The target is a chemotaxis phosphatase CheX-like domain-containing protein: MNDQVKKILSDVAVKTLEDLAFIFSFPEEEGDDIPVDSSVAVSVSFSGPFSGTLVIRISNQVLPELTANMLGVEEEETTIDQKNDALKETINVICGNLLPAIAGKEALFNINTPCIISDGESEIEEDGAKTDYVARLSIDDDQCDLFLFIDGKIPSSITQEVREND

The starting binder is a nanobody, numbered sequentially rather than by an antibody scheme: QVQLQESGGGSVQPGGSLTLSCAASGYIESNSLMGWFRQAPGKENEGVAAIRLIGGKTTYADSVKGRFTISRDNAKDTVYLRMNSLKPEDTAIYYCASKDFSLGSSRLFDYWGQGTQVTVSS

The two are predicted to dock like this:
Amino acid sequence: MNDQVKKILSDVAVKTLEDLAFIFSFPEEEGDDIPVDSSVAVSVSFSGPFSGTLVIRISNQVLPELTANMLGVEEEETTIDQKNDALKETINVICGNLLPAIAGKEALFNINTPCIISDGESEIEEDGAKTDYVARLSIDDDQCDLFLFIDGKIPSSITQEVREND
Amino acid sequence: QVQLQESGGGSVQPGGSLTLSCAASGYIESNSLMGWFRQAPGKENEGVAAIRLIGGKTTYADSVKGRFTISRDNAKDTVYLRMNSLKPEDTAIYYCASKDFSLGSSRLFDYWGQGTQVTVSS
């Protein structure tokens, strides 16, 4: 079960980066966290058949390329606001594809507005004693990580369906 | 309105070469990203290569680096994918796509061709 949801998270994230920005990434089982001072993080919360929070943290070395390819600007000309907006859109698309992949197309979720995390991963890790799934994506020599936090548990009926799709 | 038409697909033996063309009809905004995706039977669509029309910056999937080359003809609104050292795993329908940044709100590729089949088999 745990590996199936982690695999869905990784697969959706890899596909989204490719589709939105032509950024090619590869899941890794292990890796160090990206330093907070060299990355940007965004969170989005959701509610429905289950509730939780999704966080994306991306290296400062990758974010300009993501932004440039999403907005059609030069990497050297990307602004902080453009980079934040690009990352917010990215996590929004990931979340919108992730939840149906876990819960089925008929499941209804409310997805809230994404928010920049000023203290990033360290605050989530302290509060996230409930970090349930982590996807670490390698992008050449850089990194993008996703963290999925579930309030309580994903219902058994949903987890059985995920296993059958595996 | 932009319409994309792929050509150059076909069957080839492993190690062979093919060049795909993507001709755009209608106005292509000069600040556009054009690229190739492919879909093998039973698999998800995957990105292959892309080129920014301004500046010519190219990007390649790791699986094709060193074997495939994307290029453009500035005079004809045409993008090419030269595929060398083809392998059976390159067998797929190849789709041309473009992203027009002047449209503003789209984060996905705006225009797609109908696809051209590439088959690599002994």

The site combines aromatic rings with polar and acidic groups. Target Phe22 and Phe24 meet the binder's framework and loops, target Asn69 and Glu75 engage CDR2, and the target stretch from Asn69 to Gly72 lies against CDR3. All structures and binding effects described here are computed, not measured.

## Candidate 1: R52K and F101L

Binder Arg52 hydrogen-bonds to target Asn69, while binder Phe101 rests on target residues 69 to 72. Adding R52K and F101L should make binding weaker. No reliable pose emerges. Lysine may be unable to reproduce arginine's hydrogen-bond geometry, though this candidate cannot separate the swaps.

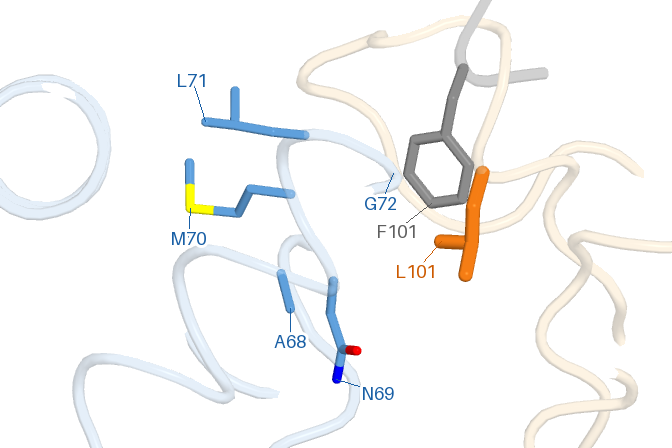
F101L is shown with the old side chain in gray, the new in orange, and target Ala68 to Gly72 in blue. These views use one predicted model apiece and draw its polar contacts as dashes; the text goes by what most predictions agree on, which may be fewer bonds.

## Candidate 2: A50W and F101A

A50W enlarges a CDR2 residue touching target Phe22, and F101A removes the ring beside target Met70. With both, predicted association seems to deteriorate. The binder's placement is uncertain, so crowding, lost packing or both could be responsible.

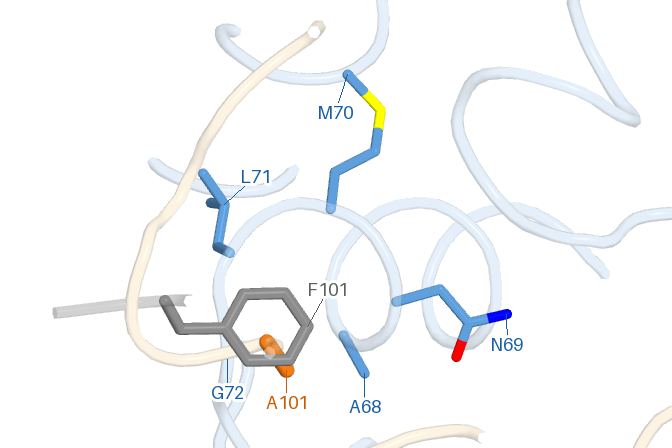
F101A is shown beside target Ala68 to Gly72.

## Candidate 3: R52H and F101I

These swaps put histidine and isoleucine at two binder positions that contact target Asn69. The variant is predicted to bind less favorably than the best design so far. Its contacts are unresolved, but histidine may be too short to stand in for arginine.

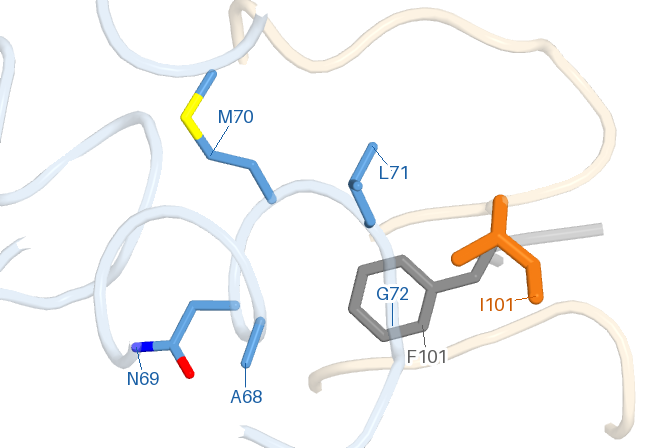
F101I is shown with target Ala68 to Gly72.

## Candidate 4: R52F and F101D

Here the binder's hydrogen-bond donor to target Asn69 becomes a ring, and its ring against target Leu71 becomes an acid. Predicted binding deteriorates, with no dependable pose. Every replacement of binder Arg52 has fared worse, but always alongside a second swap, so its importance remains an inference.

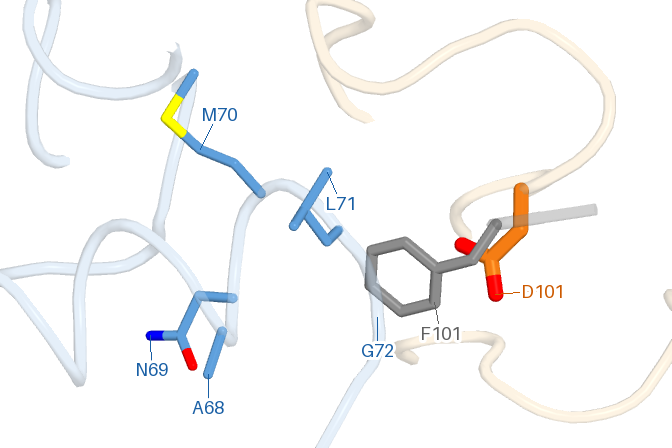
F101D is shown near target Ala68 to Gly72.

## Candidate 5: R107E

This swap reverses the charge of binder Arg107, a CDR3 residue that only grazes target Leu20. Computed affinity stands far below that of the best design so far. The complex has no trustworthy geometry, and so light a contact explains little. Repulsion from this acidic target is one possibility.

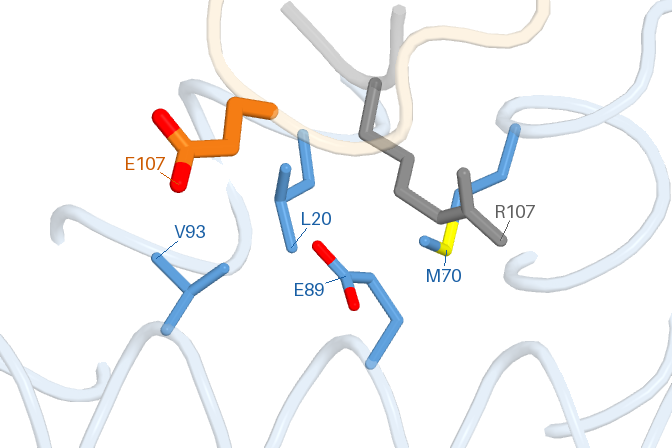
R107E is shown with target Leu20, Met70, Glu89 and Val93.

## Candidate 6: A50P

Binder Ala50 sets its methyl group against target Phe22. Adding A50P should make binding much weaker. No clear pose results. Proline restricts the backbone and lacks an amide hydrogen, so it may distort the start of CDR2.

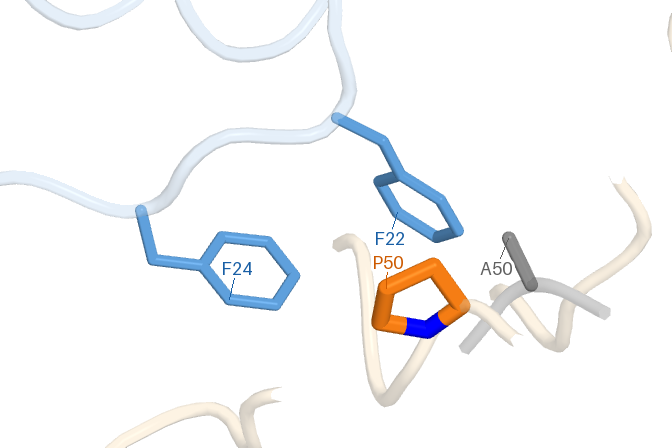
A50P is shown beside target Phe22 and Phe24.

## Candidate 7: A50L

Leucine offers target Phe22 more hydrophobic surface than binder Ala50 does. With A50L, modelled association seems to deteriorate sharply. New contacts cannot be assigned, but the space probably suits only a small side chain.

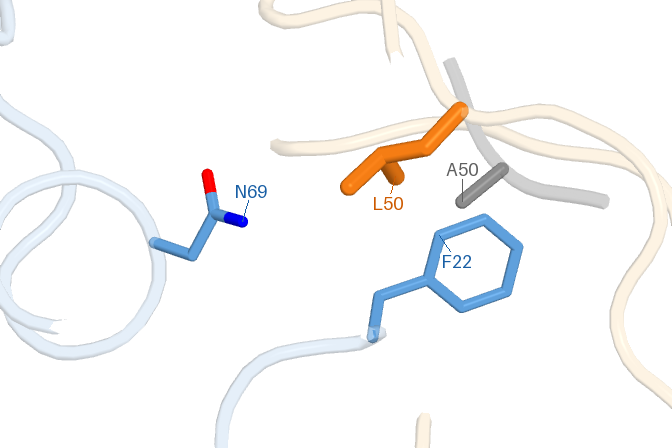
A50L is shown with target Phe22 and Asn69.

## Candidate 8: F101L and F109R

Still on the starting design, two CDR3 rings change: Phe101, against target residues 69 to 72, and Phe109, against target Phe22. The variant is predicted to bind more favorably than the best design so far, and both swaps are carried forward.

Binder Leu101 only brushes the target, and Arg109 has no lasting partner. Elsewhere, binder Leu33 gains packing with target Asn69, binder Ala50 reaches target Phe24, and binder Lys99 hydrogen-bonds to the backbone of target Asp19. Binder Ala61 and Leu108 lose contact with target Phe24 and Asp19, respectively. The interface may be resettling, helped by added positive charge, but neither swap can take sole credit.

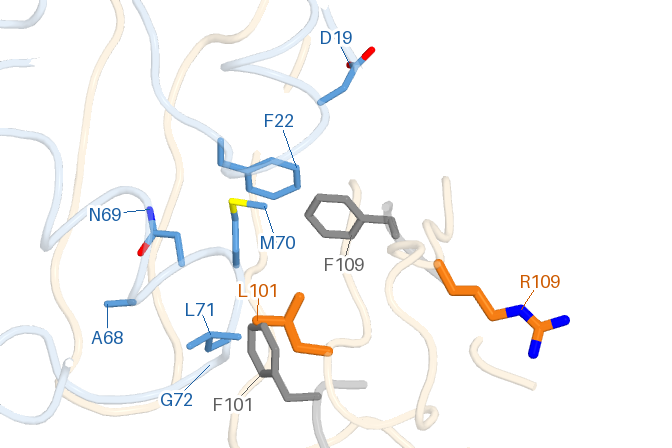
F101L and F109R are shown with target Asp19, Phe22 and Ala68 to Gly72.

## Candidate 9: A50Y

Binder Ala50 now touches both target Phe22 and Phe24. After A50Y, predicted binding deteriorates greatly. No convincing pose is found, and tyrosine, like leucine, is probably too bulky.

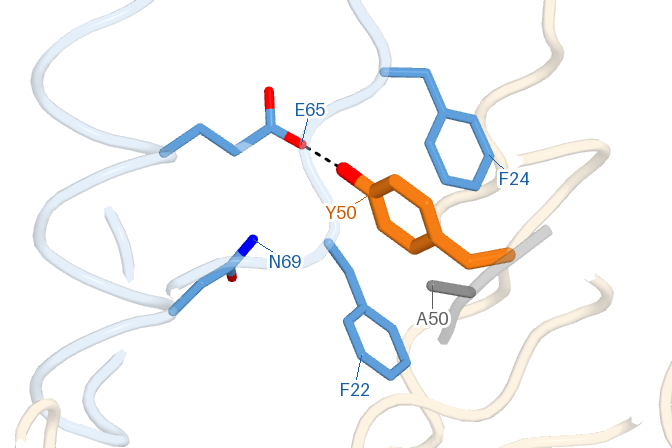
A50Y is shown among target Phe22, Phe24, Glu65 and Asn69.

## Candidate 10: A97F and S106D

In CDR3, Ala97 contacts target Phe22, while Ser106 has no consistent target contact. Expected affinity after A97F and S106D stands far below that of the best design so far. Without a reliable structure, crowding by the ring and repulsion of the new acid both remain plausible.

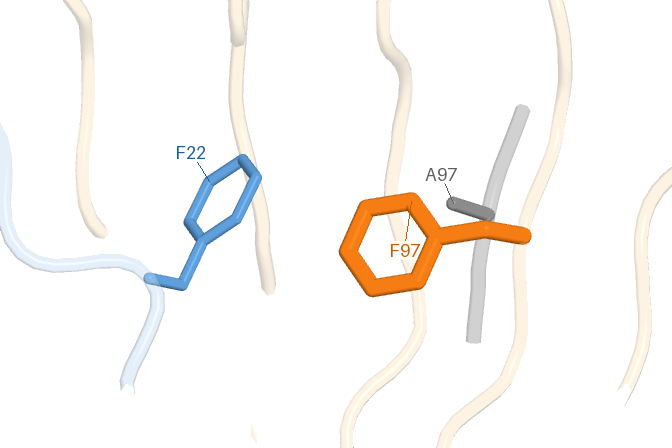
A97F is shown next to target Phe22.

## Candidate 11: T59R

Binder Thr59, in CDR2, lies against target Phe24. Adding T59R should leave binding about the same, and the swap is not kept. The arginine packs against target Glu65 and forms salt bridges with it and target Asp140. Lost packing and the cost of stripping water from charges may offset those gains.

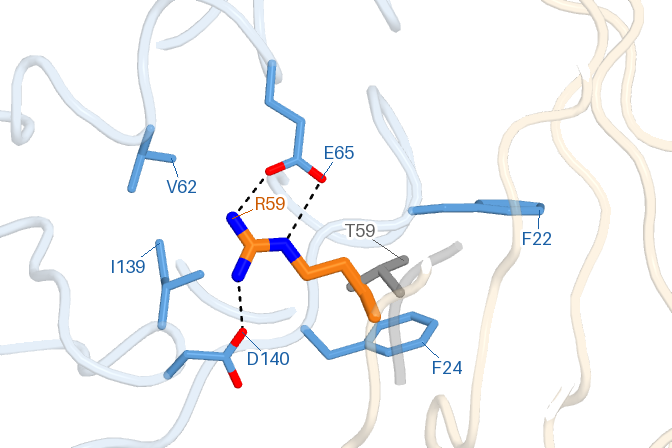
T59R is shown with target Phe24, Glu65 and Asp140.

## Candidate 12: G55P

Binder Gly55 sits in CDR2 without a persistent target contact. With G55P, predicted association seems to improve, and the swap is kept. Proline has no steady partner either, but binder Asn45 makes a backbone hydrogen bond to target Lys15, and binder Leu108 meets target Met70. The benefit is probably indirect, perhaps from stiffening the loop in a useful shape.

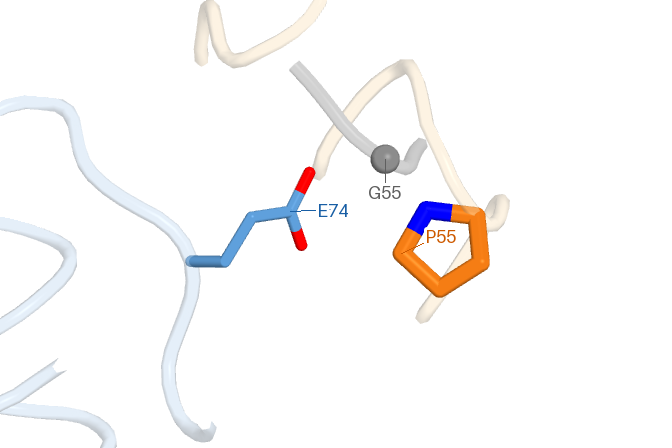
G55P is shown with target Glu74.

## Candidate 13: T59R with Pro55

Binder Thr59, still against target Phe24, again becomes arginine. This variant is computed to bind more favorably than the best design so far and replaces it. The arginine makes the same salt bridges with target Glu65 and Asp140, so its contacts do not explain the different outcome. A stiffer CDR2 may let it form them at less cost.

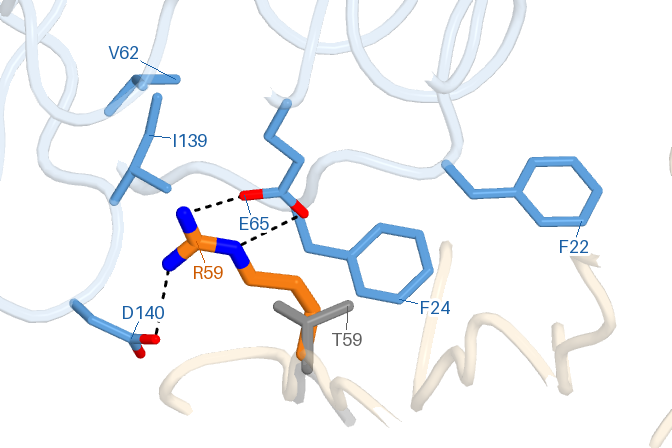
T59R is shown near target Phe24, Val62, Glu65 and Asp140.

## Candidate 14: A97L and K99A

Binder Ala97 touches target Phe22. Binder Lys99 runs along target Leu20, Ala21 and Phe22 and hydrogen-bonds to the backbone of target Asp19. After both swaps, computed binding deteriorates severely, leaving no credible pose. Extra bulk at 97, loss of the lysine's contacts and charge, or both could be the cause.

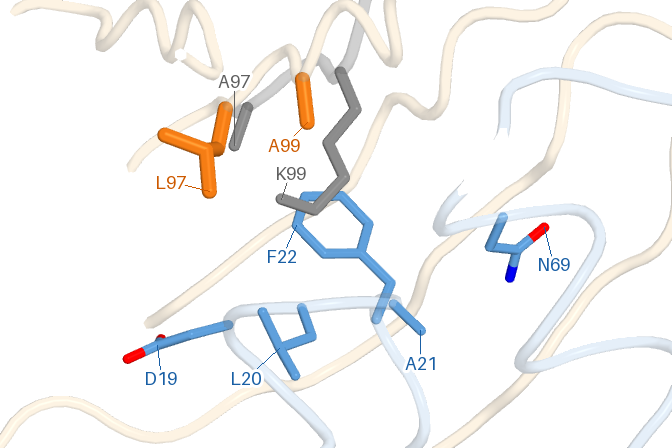
K99A and A97L are shown with target Asp19 to Phe22 and Asn69.

## Candidate 15: A50Y with Pro55 and Arg59

Tyrosine again replaces binder Ala50 against target Phe22 and Phe24. Predicted affinity stands far below that of the best design so far. This time a pose is available: tyrosine touches both rings and hydrogen-bonds to target Glu65 and Asn69. However, binder Arg52 loses its bond to the backbone of target Ala68, and binder Lys99 and Leu108 leave target Leu20 and Met70, respectively. The large side chain apparently gains its contacts by displacing others.

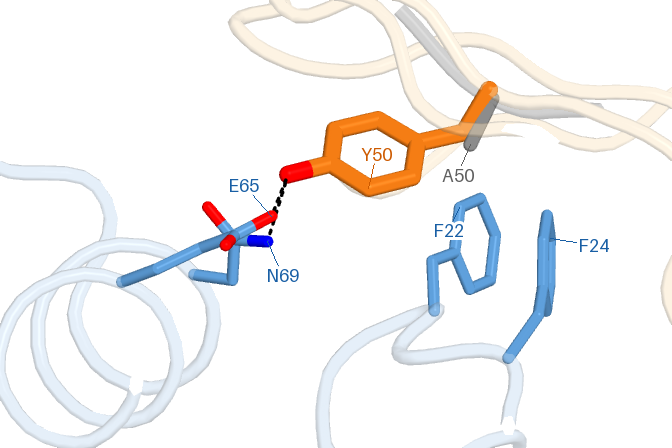
A50Y is shown with target Phe22, Phe24, Glu65 and Asn69.

## Candidate 16: R109F

This swap restores phenylalanine in place of binder Arg109, which has no stable target contact. Adding R109F should make binding much weaker. The pose becomes uncertain. Arg109 therefore seems to matter in this background, although direct contacts do not show why. Long-range attraction or an effect on CDR3 shape could account for it.

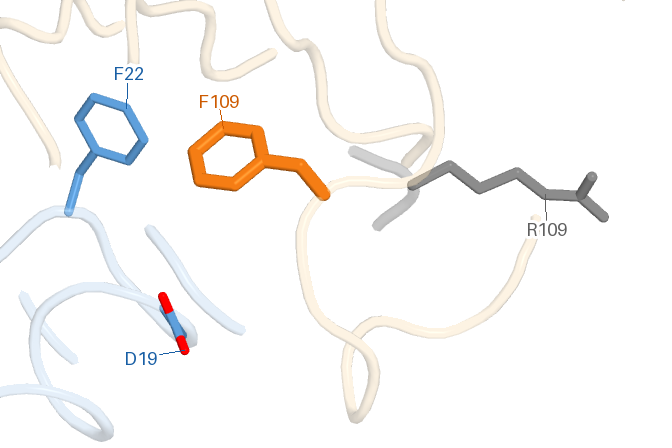
R109F is shown beside target Asp19 and Phe22.

## What the predictions favor

The best design overall is candidate 13, carrying G55P, T59R, F101L and F109R, and it is predicted to bind far better than the start: QVQLQESGGGSVQPGGSLTLSCAASGYIESNSLMGWFRQAPGKENEGVAAIRLIPGKTRYADSVKGRFTISRDNAKDTVYLRMNSLKPEDTAIYYCASKDLSLGSSRLRDYWGQGTQVTVSS

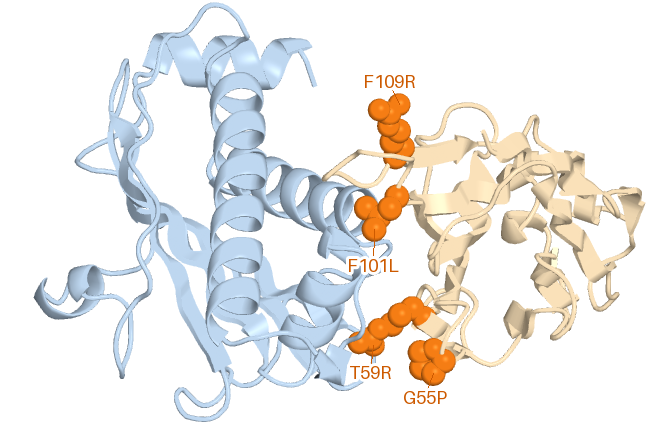
The final complex is shown with the target in pale blue, the binder in pale orange, and changed side chains as orange spheres.

The predictions favor a close hydrophobic fit around target Phe22 and Phe24, supplied by binder Leu33, Phe37, Ala50 and Ala97. Position 50 does best as alanine. Position 97 probably needs to stay small too, though it changes only in paired swaps.

Around that core, they favor long, positive side chains. Binder Arg52 hydrogen-bonds to target Ala68 and Asn69, and binder Lys99 lines target Asp19 to Phe22. Binder Lys57, Arg59 and Lys65 share salt bridges with target Glu65, Glu75 and Asp140. Binder Leu108 adds packing at target Met70, while binder Pro55 and Arg109 appear to help without steady contact.

They disfavor bulk or proline at binder position 50, an acid at 107, and a return to phenylalanine at 109. A side chain that adds contacts is worth keeping only if the interface as a whole is predicted to gain.